Client: Which surface of the target does this minibinder cover?

Consultant: A patch of helices, loops and strand on a MarR family transcriptional regulator, mixing charged and nonpolar side chains. Every structure and outcome we discuss is computed, not measured.

Client: The target is: MAAKTTIRVARVYDEPRAEDGQRILVDRVWPRGFRKNDPRVGRWFKDAAPSRELRSWYDHRPERFDEFVARYKDELASPQGAAALEELRELTRGAKTVTLVTATRDVDGSQAAVLAELLASR

Our starting template, the design to beat, is: NDEEDEAEDAATEEEYANPEGLTPEERLTYRLFYRALRPVKRFLRRLRRAGILSEQQTLRLRFIARRIIYRIVRRFVRRLFQ

A model of the two together, with the target as the first chain:
């Protein structure tokens, strides 16, 4: 039985730590101020990001977080979303630790937190 | 580590407490929300570092705390603006 991967979340702008393991950027848009090969990103995986419409509606407003989570999980349950989520799981296979990173300042209110919970709950 | 945690928490509070375009009620709500969330997140980080909580348990508890704290702060601020 394969060892379970530890899933963490962090801001992409935070200095990488050894405990981060594999860093995967889960934003749809590349972080402002980053060069293309910036080592803080690691790998860019945008296919599981929330739709532009959902992200714009949510706008990281704390009062919308519960509904954002529900609607985002609905998007991830669609055929396209489920395929993206499975691809993300494949990217993490065999890694001891993966850190999902986002440019969002409120990481715990972002898609990275939702994805991390989904990846960890298997 | 306490100093690092305080610096990160303070920076986050400053960034969210003063966004443009918020009504006075929204501004107070967001400021109090992030300020109240900070010590809870710090406590959870300490429990994780001590091995009492796993990474997954910490993530889940931060998610729960966020919901509860927002609800409490929102209700408190609404009473002030009635």
């Amino acid at each position: 039985m394969a060892a379970k991967t530890t899933i963490r979340v962090a801001r992409v702008y935070d200095e990488p730590r050894a405990e981060d393991g594999q860093r995967i950027l889960v934003d749809r848009v590349w972080p402002r101020g980053f060069r293309k090969n910036d080592p803080r990103v690691g790998r860019w995986f945008k296919d599981a990001a929330p739709s532009r419409e959902l992200r714009s509606w949510y706008d990281h407003r704390p009062e919308r977080f519960d509904e954002f989570v529900a609607r985002y999980k609905d998007e991830l349950a669609s055929p396209q979303g489920a395929a993206a989520l499975e691809e993300l799981r494949e990217l993490t296979r065999g890694a001891k630790t993966v850190t999902l990173v986002t440019a969002t300042r409120d990481v715990d209110g972002s898609q990275a937190a939702v994805l991390a919970e989904l990846l960890a709950s298997r | 580590n306490d100093e690092e945690d305080e610096a990160e928490d303070a920076a986050t509070e400053e960034e969210y407490a003063n966004p443009e375009g918020l009504t006075p009620e929204e501004r107070l709500t967001y400021r109090l929300f992030y300020r109240a969330l900070r010590p809870v997140k710090r406590f959870l980080r300490r429990l994780r570092r001590a091995g009492i909580l796993s990474e997954q348990q910490t993530l889940r508890l931060r998610f729960i705390a966020r919901r509860i704290i927002y609800r409490i702060v929102r209700r408190f601020v609404r009473r002030l603006f009635q």

Binder Arg66 pairs with target Asp106 and touches Phe65, Asp108 and Gly109. Tyr70, also on binder helix 3, covers target Pro62 and Glu63. Which way, if any, would Arg66→Lys with Tyr70→His move binding?

Consultant: Sharply downward, in the prediction. No reliable bound arrangement emerges. The shorter side chains may fail to reach their partners, but either change could be responsible.

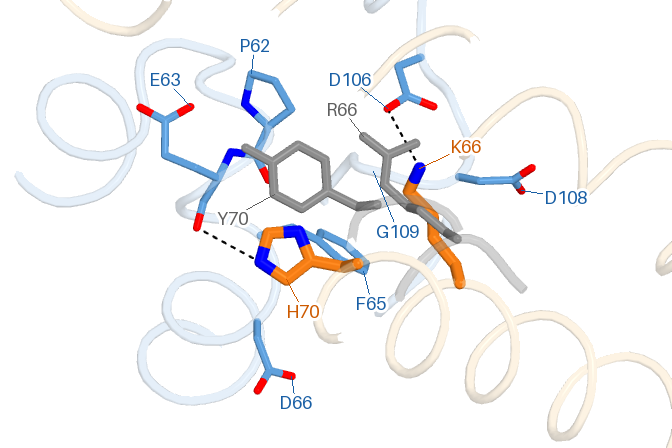
Arg66→Lys and Tyr70→His near target Pro62, Glu63 and Asp106, with old side chains gray, new ones orange and target residues blue. The close-ups each come from a single predicted structure, whose polar contacts are dashed; some don't hold up in repeat predictions, and the text doesn't count them.

Client: Phe33, on binder helix 2, rests against target Pro62. Does Phe33→Met with Arg66→Gln outperform the template?

Consultant: No, it is predicted to underperform badly, again without a dependable placement. Both designs remove binder Arg66, suggesting its broad, positive tip matters beside the target's acidic loop.

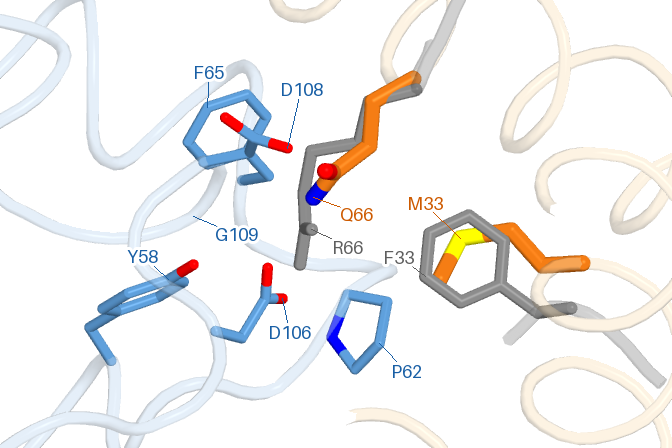
Arg66→Gln and Phe33→Met with target Pro62, Phe65 and Asp106.

Client: Binder Tyr34 touches target Pro62 and hydrogen-bonds to Asp106; binder Gln56 meets target Ala120. Predict how Tyr34→Gly with Gln56→Glu shifts affinity.

Consultant: Downward; predicted affinity drops. The binder shifts, and its Glu56 keeps target Ala120 and pairs with Lys4, but Gly34 holds nothing. Glycine removes the ring and may also loosen helix 2.

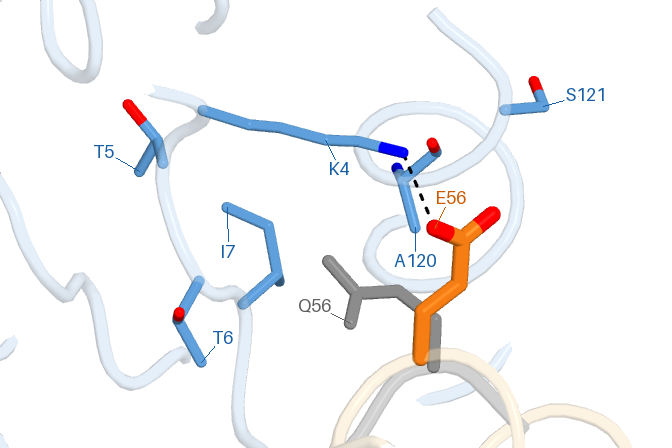
Gln56→Glu with target Lys4 and Ala120.

Client: Binder Arg71 only grazes target Asp66. What does Arg71→Ile with Arg66→Val do to the strength of the complex?

Consultant: Weakens it greatly, as modelled. Val66 touches target Phe65 and Asp108 but cannot pair with Asp106, and Ile71 has no lasting partner. The binder moves, separating its Glu26 from target Arg61. Nonpolar contact apparently cannot replace arginine here.

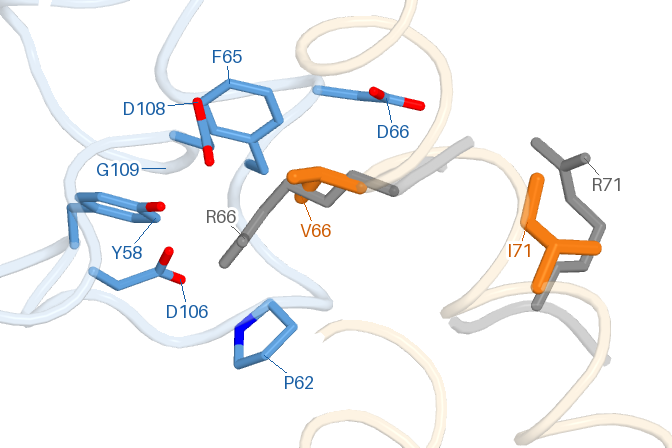
Arg66→Val and Arg71→Ile with target Phe65, Asp66 and Asp106.

Client: Tyr16, on binder helix 1, lies against target Arg105 and Asp106, hydrogen-bonding to their backbone. Before I order Tyr16→His with Tyr70→Lys, does it hurt binding?

Consultant: Yes, predicted binding suffers. In a shifted complex, His16 merely brushes target Asp59, while Lys70 keeps target Pro62 and pairs with Asp66. Binder Tyr30 also loses its hydrogen bond to target Glu63. The losses seem to outweigh the gains.

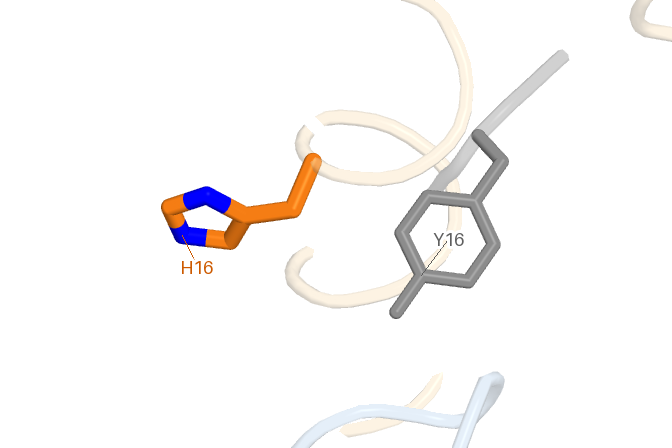
Tyr16→His, with the old binder overlaid on the new pose and no target residue close enough to draw.

Client: Binder Asp9 has no steady partner, and Phe63, on helix 3, sits against target Phe65 and Val69. In what direction, if any, would Asp9→Glu with Phe63→Met move binding?

Consultant: Upward, by a large predicted margin, so both changes enter the template. Met63 touches target Phe65, Ala113 and Glu117, while Glu9 stays uninvolved. Flexible methionine plausibly fits between these target helices better than a rigid ring, though its effect isn't isolated.

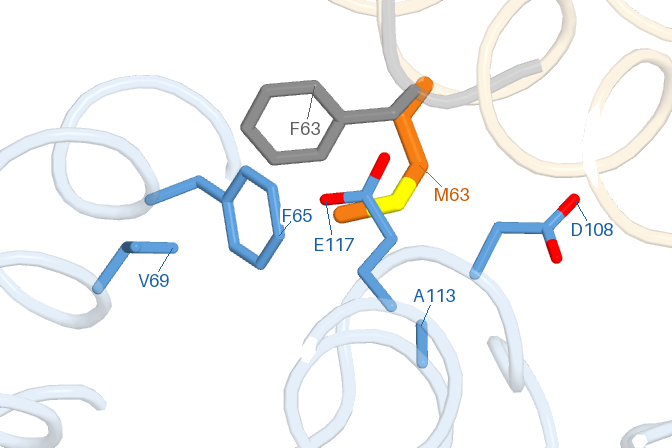
Phe63→Met with target Phe65, Val69, Ala113 and Glu117.

Client: Binder Glu3 makes no stable contact, and loop residue Pro19 skims target Asp59. Does Glu3→Ile with Pro19→Glu outperform the template?

Consultant: No, they are predicted to perform alike. The binder shifts, but neither new residue engages the target, probably leaving little to gain or lose.

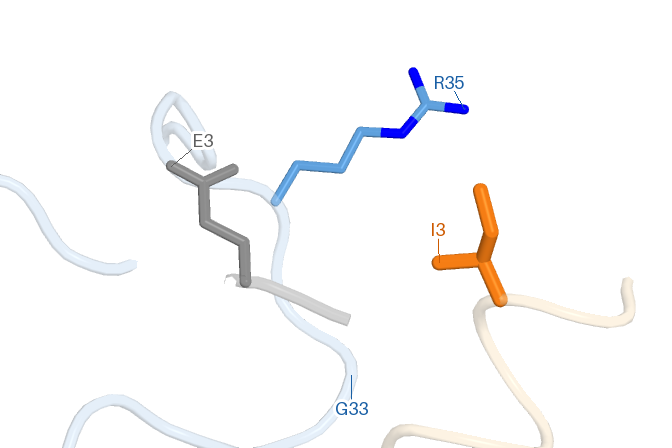
Glu3→Ile with target Gly33 and Arg35, the old binder overlaid on the new pose.

Client: Binder Arg49 sits near the similarly charged target Arg17; binder Leu59 touches target Ala116 and Glu117. Which way do you predict Arg49→Glu with Leu59→His shifts affinity?

Consultant: Downward; affinity is expected to drop. Glu49 finds no partner, and His59 meets target Ala113. The binder moves, and its Met63 loses target Ala113 and Glu117. A polar ring may suit this helix face less than leucine.

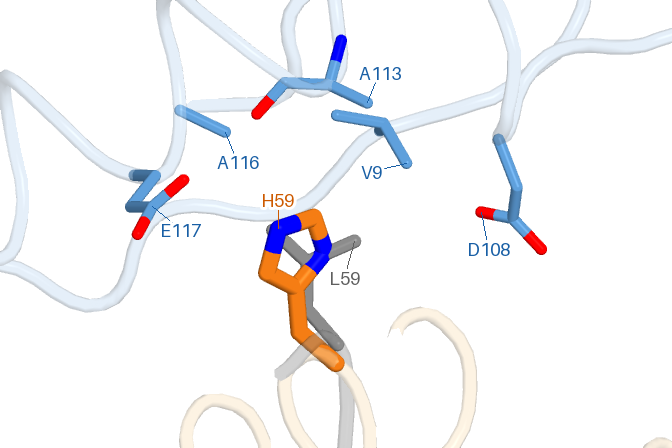
Leu59→His with target Ala113, Ala116 and Glu117.

Client: Binder Phe33 still touches target Pro62, while binder Arg74 holds nothing. What does Phe33→Met with Arg74→Glu do to the complex?

Consultant: Strengthens it, in the prediction, and both changes join the template. Met33 keeps target Pro62, Glu74 stays free, and the repositioned binder loses Tyr70's hydrogen bond to target Glu63. These contacts don't explain the gain. Still, Met33 being acceptable here points to Arg66→Gln for the earlier loss.

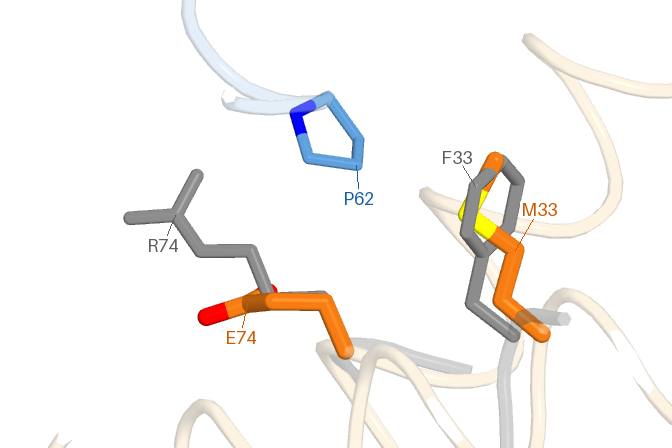
Phe33→Met and Arg74→Glu with target Pro62.

Client: Binder Leu22, in the loop, grazes target Arg61, and binder Leu59 now rests on target Ala113. Does Leu22→Tyr with Leu59→His beat the template?

Consultant: No, its computed binding is far weaker. Tyr22 contacts target Arg61 and hydrogen-bonds to the Asp59 backbone. His59 keeps target Ala113, but the binder shifts and its Met63 again loses target Ala113 and Glu117. That repetition suggests histidine disturbs its neighbor's fit.

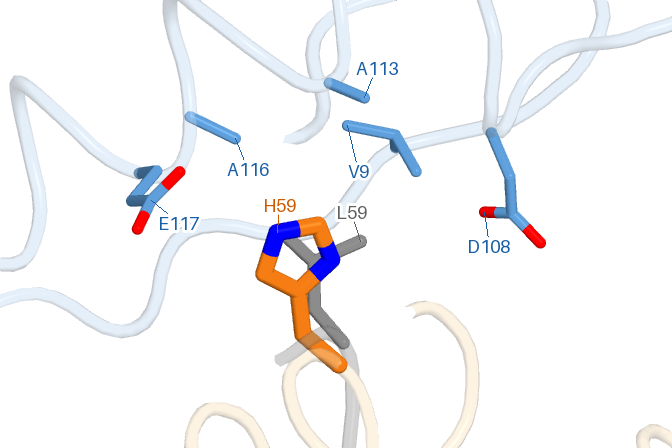
Leu59→His with target Val9, Ala113 and Glu117.

Client: Binder Glu15 touches target Arg105; binder Arg66 holds target Asp106, Asp108 and Gly109. Where would Glu15→Leu with Arg66→Lys move binding?

Consultant: Downward, as modelled. Leu15 contacts target Arg105 and Asp106. Lys66 keeps the salt bridge to target Asp106 but loses Asp108 and Gly109, so charge alone seems insufficient.

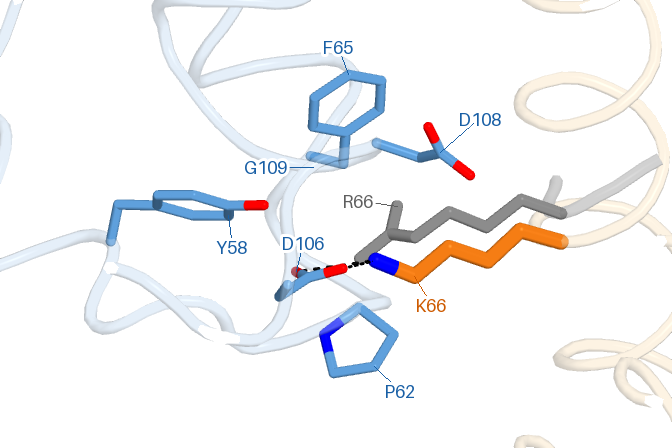
Arg66→Lys with target Asp106, Asp108 and Gly109.

Client: Binder Gln56 meets target Ala120, and binder Tyr70 covers target Pro62 and Glu63. Does Gln56→Met with Tyr70→His outperform the template?

Consultant: No, their predicted binding is similar, so the template stays. Met56 adds target Ala116 and Glu117, and His70 keeps tyrosine's partners. The smaller ring appears adequate, which casts suspicion on Arg66→Lys in the first design.

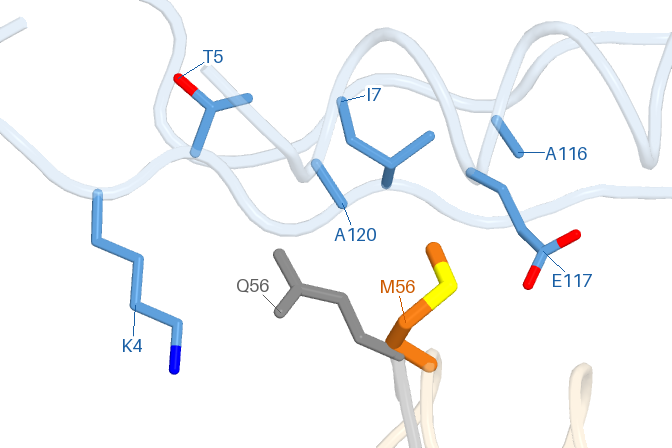
Gln56→Met with target Ala116, Glu117 and Ala120.

Client: Binder Tyr16 now only brushes target Arg105, and binder Pro19 has no steady partner. Predict how Tyr16→Glu with Pro19→Arg shifts affinity.

Consultant: Upward; predicted affinity rises, and this becomes the template. Glu16 forms a salt bridge with target Arg105. Arg19 pairs with target Asp59 and hydrogen-bonds to its backbone, despite target Arg61 nearby. Binder Thr12 also gains target Arg11 and Arg105. Complementary charges probably help, though I can't divide the credit.

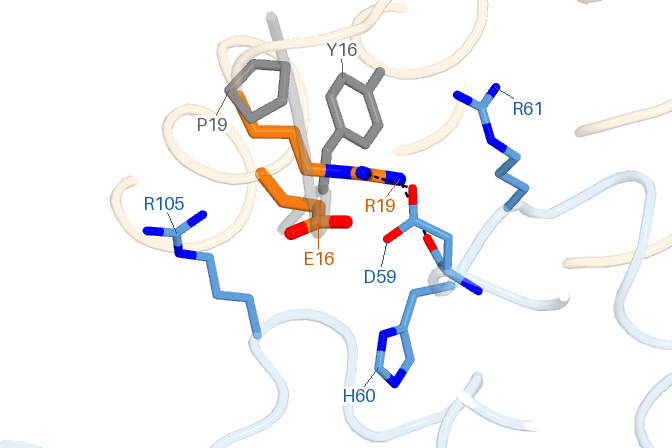
Tyr16→Glu and Pro19→Arg with target Asp59, Arg61 and Arg105.

Client: Glu26, on binder helix 2, pairs with target Arg61 near the acidic Glu63; binder Arg49 remains near target Arg17. What does Glu26→Trp with Arg49→Tyr do to the complex?

Consultant: Weakens it, by prediction. Trp26 lies against target Glu63 without the salt bridge, and Tyr49 is unengaged. Target Arg105 trades binder Glu16 for Glu8. Losing the original charge pairs may cost more than relieving repulsion returns.

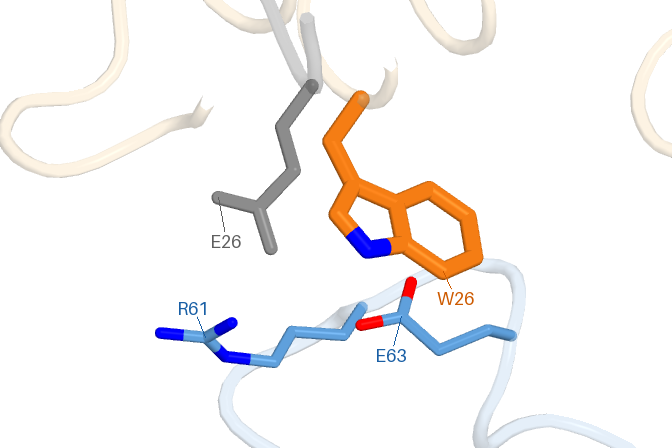
Glu26→Trp with target Arg61 and Glu63.

Client: Binder Lys41 skims target Asp108, and binder Arg67 pairs with target Asp66. Before Lys41→Asp with Arg67→Thr goes on my order sheet, does it hurt?

Consultant: Yes, predicted binding suffers severely. Asp41 puts negative charge beside target Asp108, and Thr67 hardly reaches target Asp66. Added repulsion and the lost salt bridge could both contribute.

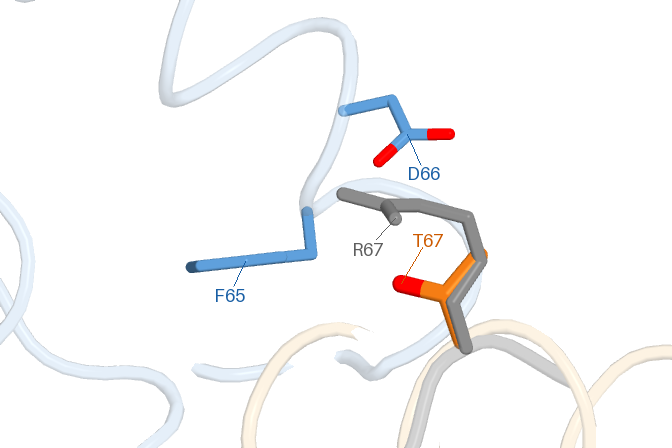
Arg67→Thr with target Phe65 and Asp66.

Client: With binder Arg49 near target Arg17 and binder Gln56 on target Ala120, which way would Arg49→His with Gln56→Phe move binding?

Consultant: Neither way; predicted binding stays about level, and the template stands. His49 has no partner. Phe56 spreads over target Glu117, Ala120 and Ser121, perhaps offset by contacts lost at binder Leu59 and Met63.

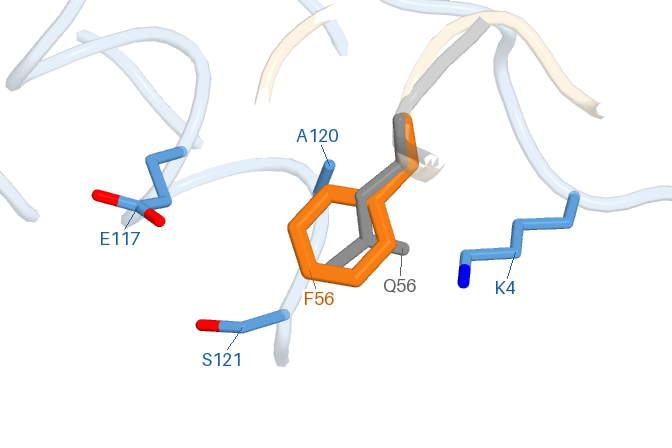
Gln56→Phe with target Glu117, Ala120 and Ser121.

Client: Binder Arg19 holds target Asp59, and binder Leu22 grazes target Arg61. Does Arg19→Met with Leu22→Ala outperform the template?

Consultant: No, it is predicted to underperform. Neither new residue holds the target, and binder Asp5 and Thr12 lose contacts too. The loop's salt bridge may help position helix 1.

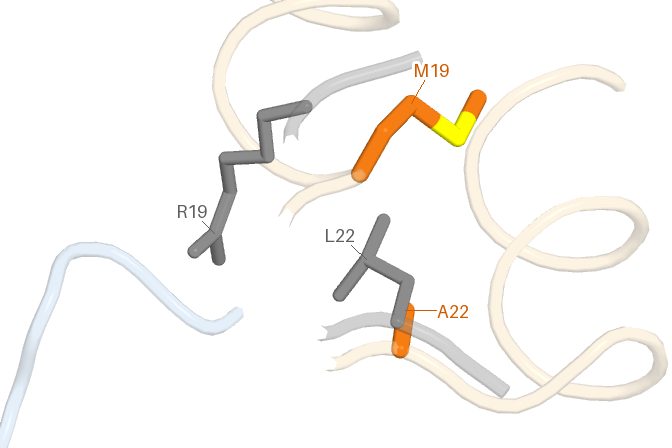
Arg19→Met and Leu22→Ala, with the old binder overlaid on the new pose and no target residue near enough to draw.

Client: Which design comes out best overall?

Consultant: The one carrying Asp9→Glu, Tyr16→Glu, Pro19→Arg, Phe33→Met, Phe63→Met and Arg74→Glu. It is predicted to bind far better than the start, with a confidently modelled interface.

Its sequence is: NDEEDEAEEAATEEEEANREGLTPEERLTYRLMYRALRPVKRFLRRLRRAGILSEQQTLRLRMIARRIIYRIVERFVRRLFQ

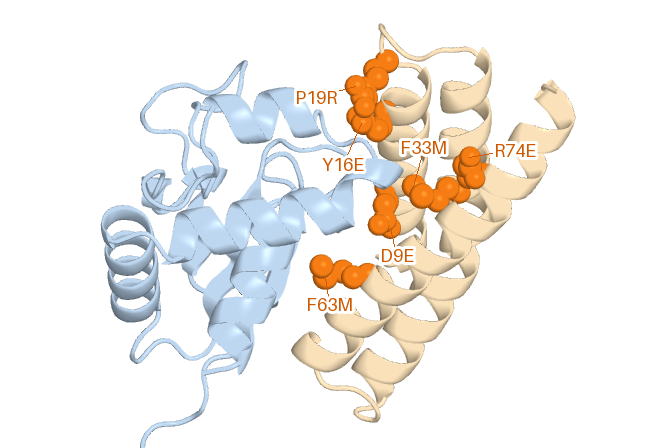
The final complex, with the target pale blue, the binder pale orange and side chains that differ from the start as orange spheres.

Client: So what does this target want from a binder?

Consultant: The changes come in pairs, so individual roles are inferred. The predictions favor a helix 3 with arginines at 62, 66 and 67, facing target Asp108, Asp106 and Asp66. Beside them, nonpolar, nonaromatic binder Leu59 and Met63 fit against target Ala113 and Glu117, with methionine also reaching Phe65.

Binder Tyr30, Met33 and a ring at 70 cover target Pro62, while binder Tyr34 hydrogen-bonds to target Asp106. Opposite charges are favored elsewhere too: binder Glu16 with target Arg105, binder Arg19 with target Asp59, and binder Glu26 with target Arg61.

Larger nonpolar residues at binder position 56 bring no evident gain. The predictions argue against replacing binder Arg66, even with lysine, and against histidine at 59, glycine at 34, stripping out those charge pairs, or placing an acid beside target Asp108.